The target is a DUF1990 domain-containing protein from Actinomycetota.

Target sequence: MMHAVESEERTDAPRPVVETSVEGGRRLASAYWREVERTTRGLVRVRHAPEGPALRALGTSLIKFGPPHIQAAEHRVSCRYPIEGGLLARRPGGSITFAQDGSVLISSISGFHPRLATLPVLYAHVQARIHAVVSRRYFARLVREGAT

Starting minibinder: QLPQTPVDIYFFNFFKNFFLSIYEAAGGPKISKTGKKMMVLTYIVFMDDDDDDIDDDDDDVLDRLFQRFLRAR

Folding the sequences together gives this model.
């Protein structure tokens, strides 16, 4: 039996890349969804809807998210999407969160329940690697574009 | 670029051999664009190449990345 999946990526930026505002939180998330599409060469698309984004591939929804929950404070902004389902999810639960804490960028998956948990070490490694690669590219693009 | 571990190398070669076996069994002279993208994604994920070409979404870039996939170990 596999427990919930946890995966966190962080990087230091030379300065904040978004304003600490609701709109800044939306920009953090939009950049990540675009990076998912870019890194996967369009094999995974993000369908946007009022009920939340969905990662779609090969005619199916891999992961369905709920609406974002944005928190903004003086030196911190975060955008959290609850995970509500999809082909790769065994049940609803957990979230993906994008945050800027000062000039630290964070991309975090917490509490995800994978459907295919027959080889939990293999799944956790592959998923963590995918999240890390997408997040590294997402951070690099935010820093490059925000620093100009 | 993320550091590559021995486990990453194992998974890259496992998926590379899996995909190439499928295309050989299907008569193998032509790989669909979707098939190339799946193999290129394998390369991108497990090799994490920092090349700026990865950002471009055209067939020439896809073909160059596919050649990198074929050469990588």
């Amino acid at each position: 039996m596999m427990h919930a999946v946890e995966s966190e990526e962080r990087t230091d930026a030379p300065r904040p890349v978004v304003e600490t505002s609701v709109e800044g939180g939306r920009r953090l998330a939009s950049a990540y969804w675009r990076e998912v599409e870019r890194t996967t060469r369009g094999l995974v698309r993000v369908r946007h809807a009022p009920e939340g984004p969905a990662l779609r591939a090969l005619g199916t929804s891999l992961i369905k998210f709920g609406p974002p929950h944005i928190q903004a404070a003086e030196h911190r902004v975060s955008c959290r999407y609850p995970i509500e389902g999809g082909l790769l999810a065994r049940r609803p639960g957990g979230s993906i969160t994008f945050a800027q804490d000062g000039s630290v960028l964070i991309s975090s998956i917490s509490g995800f329940h994978p459907r295919l948990a027959t080889l939990p070490v293999l799944y956790a490694h592959v998923q963590a690697r995918i999240h890390a690669v997408v997040s590294r590219r997402y951070f690099a693009r935010l820093v490059r574009e925000g620093a100009t | 670029q993320l550091p590559q571990t021995p486990v990453d190398i194992y998974f890259f070669n496992f998926f590379k051999n899996f995909f190439l076996s499928i295309y050989e069994a299907a008569g193998g002279p032509k790989i669909s664009k979707t098939g190339k993208k799946m193999m290129v994604l394998t390369y991108i994920v497990f090799m994490d190449d920092d090349d700026d070409d990865i950002d471009d979404d055209d067939d020439d870039v896809l073909d160059r990345l596919f050649q990198r996939f074929l050469r990588a170990r």

Every structure and binding outcome here comes from computation rather than experiment.

## Round 1: F46D

F46D is worth a look, because it sharply impairs predicted binding. In the binder's second helix, F46 rests against the target's V126 and R129, and its backbone hydrogen bonds to R129. With aspartate, no reliable bound structure emerges. A charge might seem a good match for arginine, but this spot probably needs the ring's broad nonpolar surface.

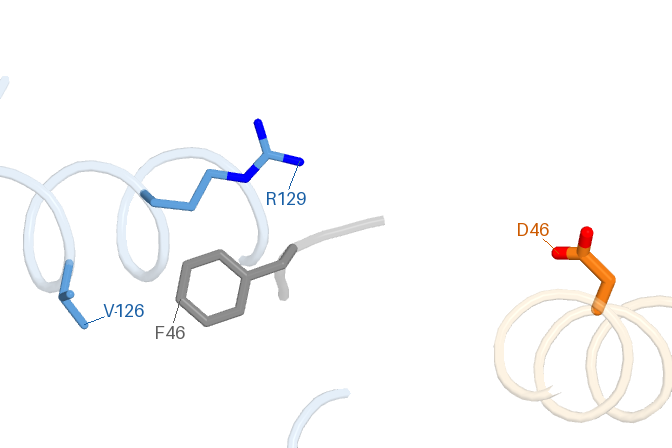
F46D overlaid on the earlier pose near V126 and R129, with the old side chain gray, the new one orange and target residues blue. Only one of the repeated predictions is pictured each time, with dashes for its possible hydrogen bonds; the text follows the consensus of the predictions, so the two can differ.

## Round 2: L2I, V7F, F46Y

For the L2I, V7F and F46Y variant, the interface is predicted to bind far worse. The binder's L2, in the opening loop, normally lies across the target's R129, A132, V133 and R136, while V7, in the first helix, touches H125. The variant cannot be placed with confidence. Altered branching, extra bulk or the tyrosine hydroxyl could each be responsible.

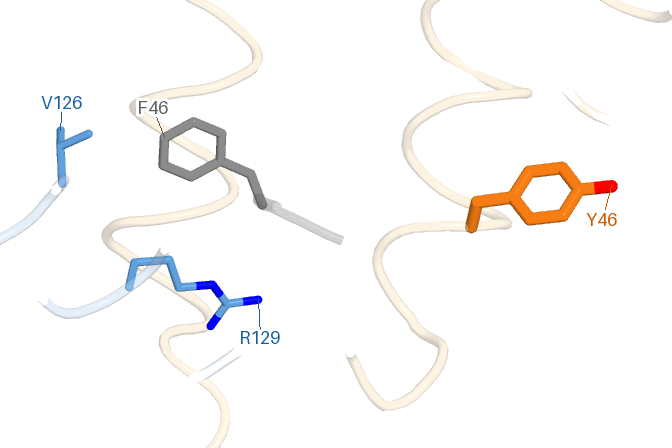
F46Y overlaid on the earlier pose near the target's V126 and R129.

## Round 3: F46V

With F46V, the modeled complex seems much more loosely bound, again without a dependable pose. Valine is nonpolar but short, and may not reach the target's V126 and R129. Taken with F46D, this suggests that size and shape matter here. The starting design stays in place.

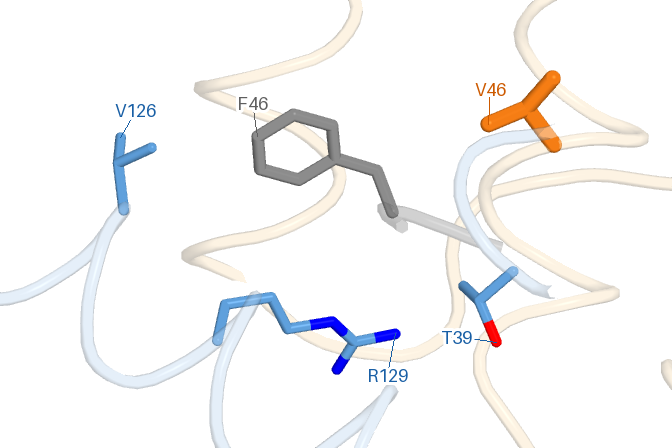
F46V overlaid on the earlier pose near the target's T39, V126 and R129.

## Round 4: F11L, T34I, L41F, D56P

When F11L, T34I, L41F and D56P are modeled together, the complex is stabilized, making this the best design so far. In the second helix, L41 touched the target's T40 and L43; the larger F41 reaches T39, T40 and I130, plausibly tying together two stretches of the target. In the acidic loop after that helix, P56 trades a backbone hydrogen bond to the target's R41 for packing against R38 and R41.

In the first helix, L11 keeps the contact with the target's L122 but gives up H125 and V126. I34, in the second helix, only grazes L43, as threonine did. Elsewhere, the binder's D53 gains salt bridges to R141 and R144, while F46 loses its packing and D48 its bridge to R137. No single mutation can take the credit.

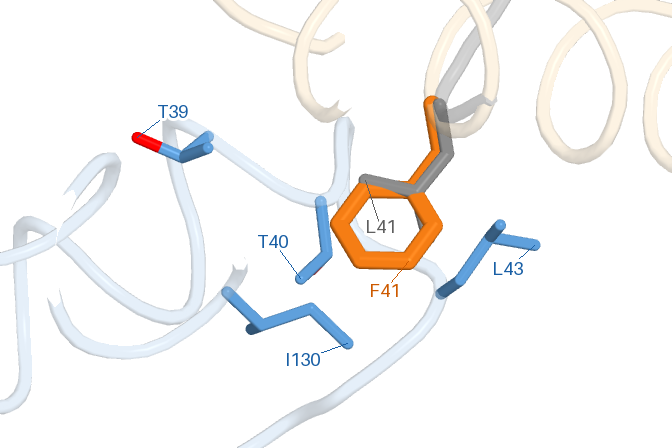
L41F with the target's T39, T40, L43 and I130.

## Round 5: I22L

As a result of I22L, predicted affinity is neither gained nor lost. Neither side chain at this first-helix position makes lasting contact with the target, so a neutral swap is unsurprising. I22 stays.

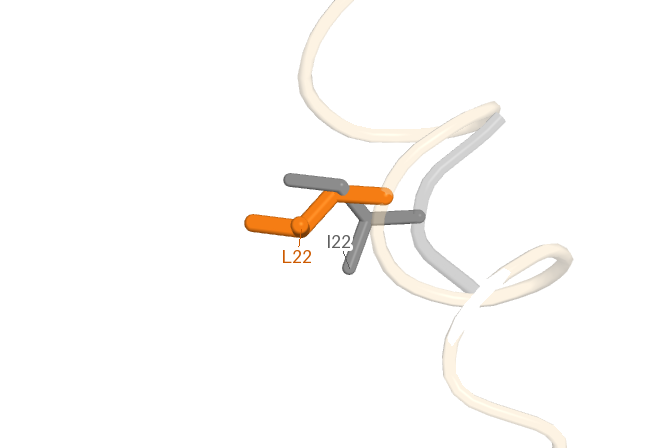
I22L, with no target residue near enough to show.

## Round 6: V7L, D51V, I54D

The predicted effect of V7L, D51V and I54D on binding is an improvement, and all three join the best design so far. The longer L7 keeps the target's H125 and adds L122. In the acidic loop, V51 makes a backbone hydrogen bond to R137, where D51 had no steady partner. D54 replaces isoleucine's backbone bond to the target's R41 with a salt bridge to R141.

The binder's D53 shifts its pairing from R141 and R144 to R41, I44 settles against R137, and D48 leaves V133. Better nonpolar reach and better placed charges may both contribute.

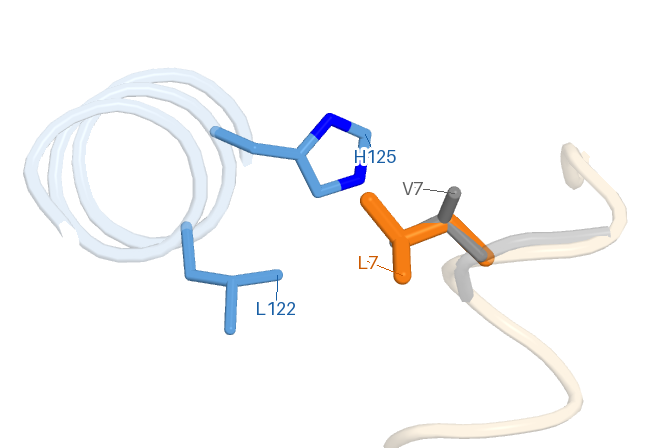
V7L beside the target's L122 and H125.

## Round 7: L2K, L7H, L11Y

The combination of L2K, L7H and L11Y impairs predicted binding and is dropped. K2 retains only R136 from leucine's packing and brings a positive charge close to the target's R129 and R136, where repulsion is likely. H7 loses L122 and only brushes H125. Y11 lies against L122, H125 and V126, but the binder's P3 and D8 lose their hydrogen bonds to R129 and H125.

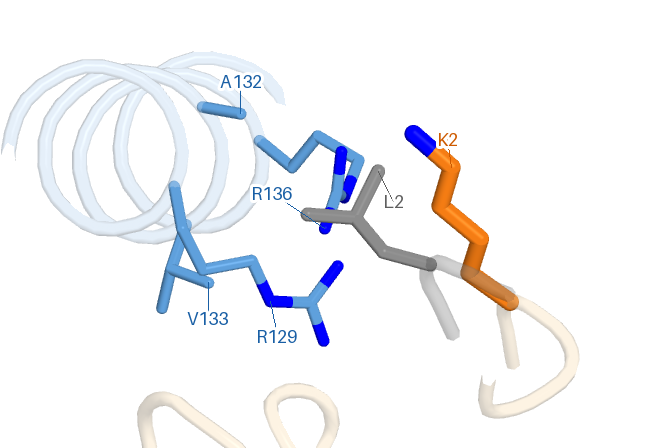
L2K among the target's R129, A132, V133 and R136.

## Round 8: M38Q, F46Y, D48S, D53M

The M38Q, F46Y, D48S and D53M variant is predicted to bind far worse, with no trustworthy pose, and is set aside. Beforehand, M38 in the second helix leans on the target's L43, F46 lies on R129 again, and the loop residue D48 has no steady partner. D53 forms salt bridges with the target's R41 and R137, which methionine cannot do. That loss is a plausible cause, as is F46Y, which also features in round 2 but is never tested alone.

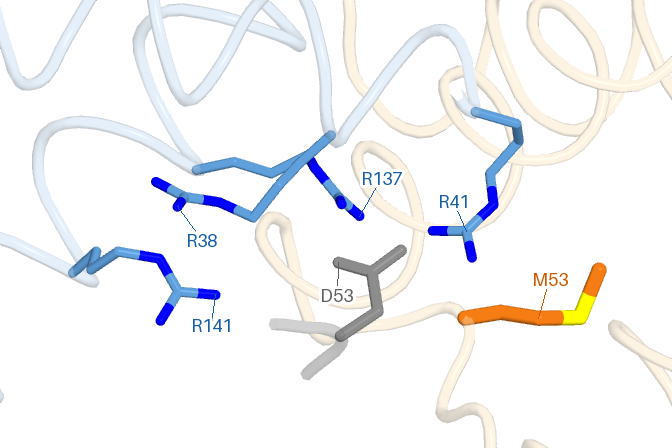
D53M overlaid on the earlier pose among the target's R38, R41, R137 and R141.

## Round 9: L2Y, K37D, D53E

With L2Y, K37D and D53E, the modeled complex seems more loosely bound, so none is kept. Y2 shifts toward the target's A128 and away from V133 and R136. In the second helix, D37 swaps lysine's hydrogen bond to the backbone of the target's R41 for a salt bridge with that residue. E53 keeps the bridge to R137 but loses R41.

The binder's F41 also lets go of T39 and I130. The new charge pair may not make up for the lost contacts.

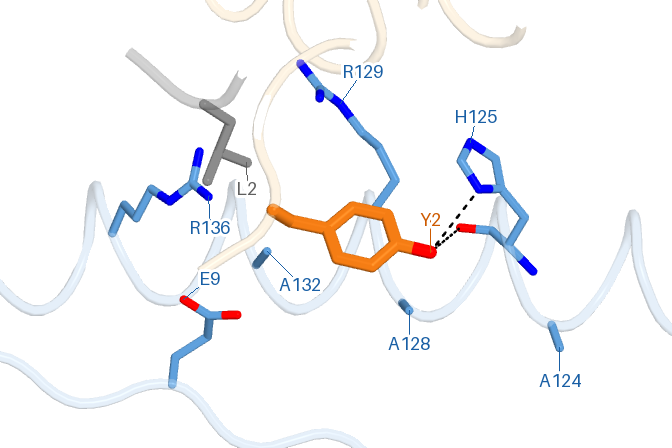
L2Y near the target's H125, A128, R129, A132 and R136, with the old binder overlaid on the new pose.

## Round 10: D8M

When D8M is modeled, the stability of the complex is essentially unaffected, and D8 stays. In the first helix, aspartate hydrogen bonds to the target's H125 and forms a salt bridge with R129; methionine only packs against R129. New contacts from the binder's F15 and F46 to V126 may offset the missing polar bonds.

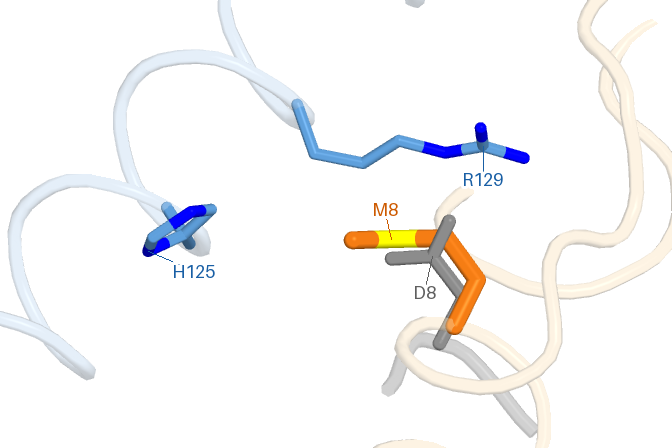
D8M beside the target's H125 and R129.

## Round 11: D54Q

D54Q leaves predicted affinity about where it was and is not adopted. The loop's salt bridge to the target's R141 gives way to glancing contact with R141 and R144. This bridge appears dispensable, perhaps because other aspartates remain nearby.

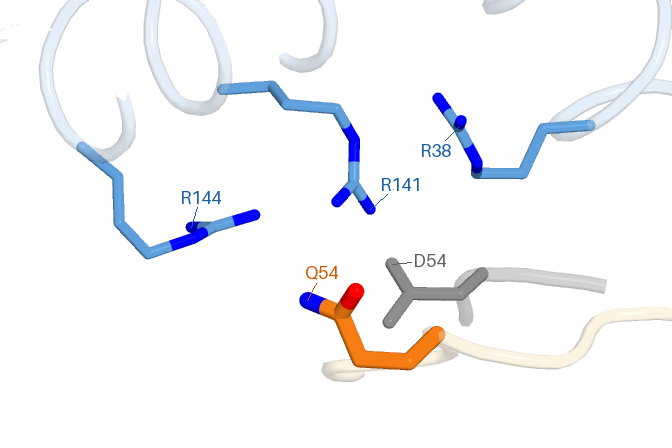
D54Q near the target's R38, R141 and R144.

## Round 12: Q4M, Y10F, L11F, P56D

The predicted effect of Q4M, Y10F, L11F and P56D on binding is a large reduction, and the variant is dropped. Position 4, in the opening loop, still just skims the target's R129, and position 10, in the first helix, stays clear of the target.

The other two mutations restore starting residues. F11 covers L122, H125 and V126, while L7 loses L122. D56 gains a salt bridge to the target's R38 but loses proline's packing on R41. The contacts do not explain so large a drop, though removing proline could loosen the loop.

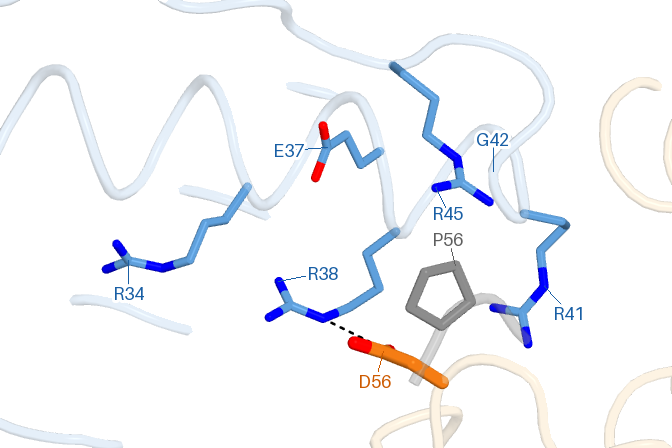
P56D with nearby target residues, including E37, R38 and R41.

## Round 13: V51W

V51W doesn't noticeably move predicted binding, so V51 stays. The loop loses its backbone hydrogen bond to the target's R137, which tryptophan hardly touches. The extra bulk seems to find nothing to fill.

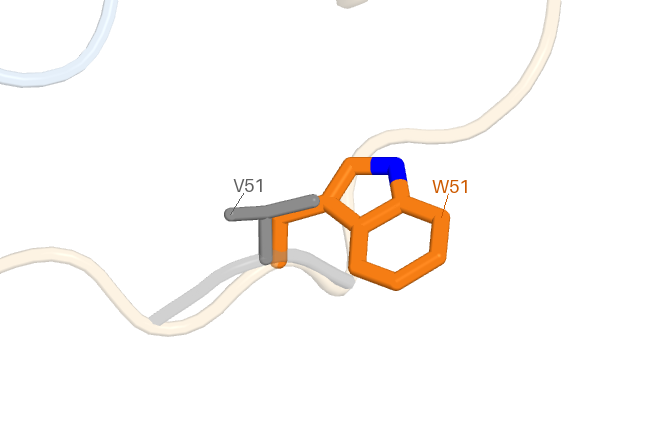
V51W, with no target residue near enough to show.

## Round 14: I44Q

For the I44Q variant, the interface is predicted to bind far worse, and no convincing pose is found. I44, in the second helix, rests against the target's R137. Arginine has a hydrocarbon stem beneath its charged tip, which likely suits isoleucine better than polar glutamine. I44 is retained.

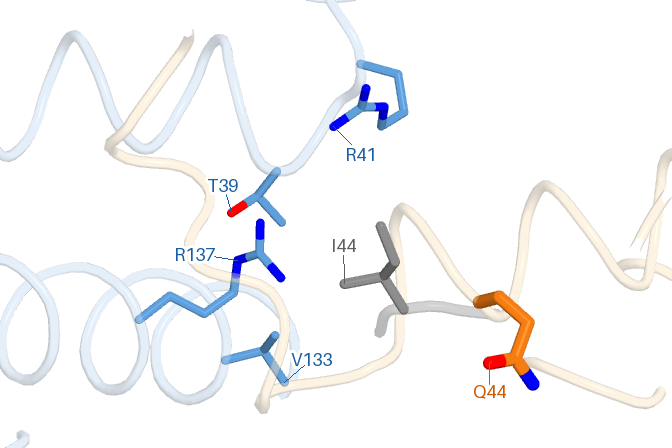
I44Q overlaid on the earlier pose near the target's T39, R41, V133 and R137.

## Round 15: Q67E

With Q67E, the modeled complex seems more tightly bound, giving a new best design so far. Neither residue, in the binder's third helix, makes steady contact with the target, although I44 gains packing on the target's R41. Direct contacts at position 67 cannot explain the gain; long-range attraction to the arginine-rich site is one possibility.

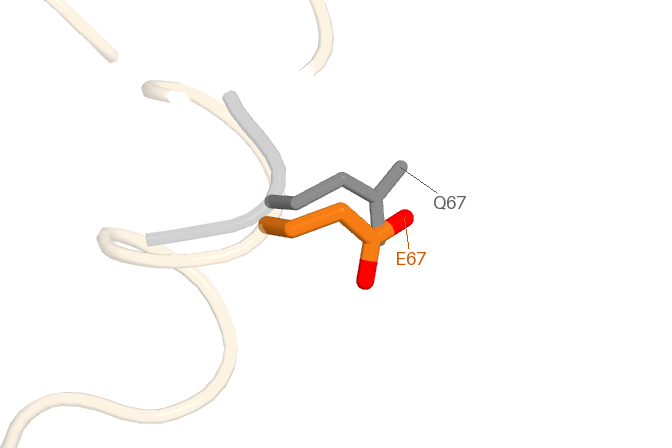
Q67E, with no target residue near enough to show.

## Round 16: I44V

As a result of I44V, predicted affinity is lost, though less severely than with glutamine, and I44 stays. Isoleucine presses against the target's R41 and R137, whereas valine only brushes T39, V133 and R137. The binder's D49 also loses its bridge to R136, and V51 its bond to R137. Both substitutions suggest that position 44 needs a nonpolar side chain with enough reach.

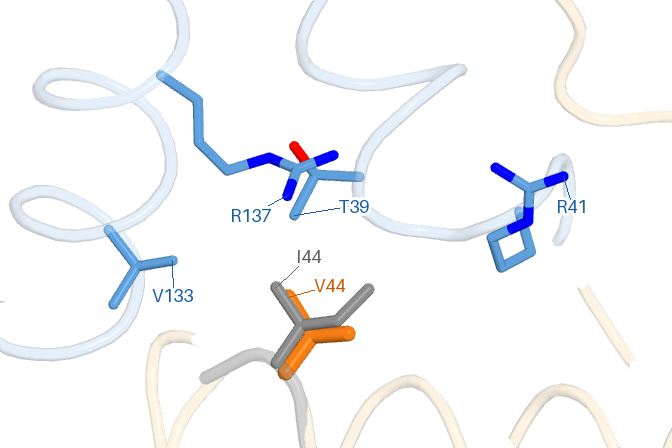
I44V near the target's T39, R41, V133 and R137.

## What the target wants

The best design overall comes from round 15 and is predicted to bind far better than the start, with a confidently modeled interface. It carries V7L, F11L, T34I, L41F, D51V, I54D, D56P and Q67E.

Final sequence: QLPQTPLDIYLFNFFKNFFLSIYEAAGGPKISKIGKKMMVFTYIVFMDDDVDDDDPDDDDVLDRLFERFLRAR

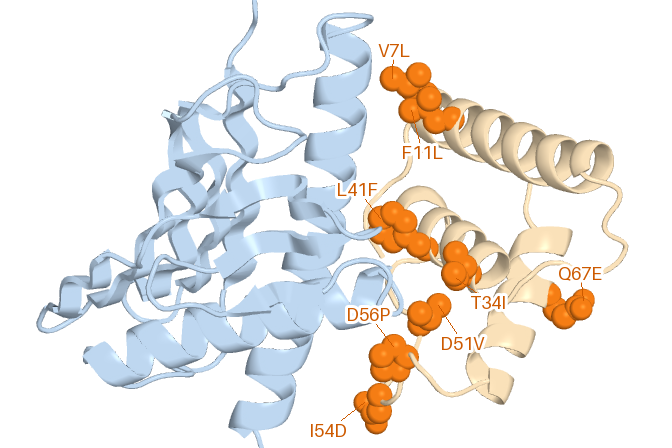
The final complex, with the target pale blue, the binder pale orange and the changed side chains as orange spheres.

The predictions favor nonpolar packing against this arginine-rich surface, supported by acidic residues. The clearest preferences are in the binder's second helix: phenylalanine at 46, against the target's R129, and isoleucine at 44, against R41 and R137. Avoid smaller or polar replacements at either position.

With less certainty, since they change only in groups, the predictions favor the binder's L2 across R129 and R136, L7 and L11 near L122 and H125, F41 against T39, T40 and I130, and P56 against R38 and R41. In the acidic loop, D49 pairs with the target's R136, and D53 with R41 and R137. The salt bridges from the binder's D8 and D54 each look replaceable, while the distant E67 is predicted to help. Be wary of positive charge near the target's R129 and R136, and of trading good packing for another salt bridge.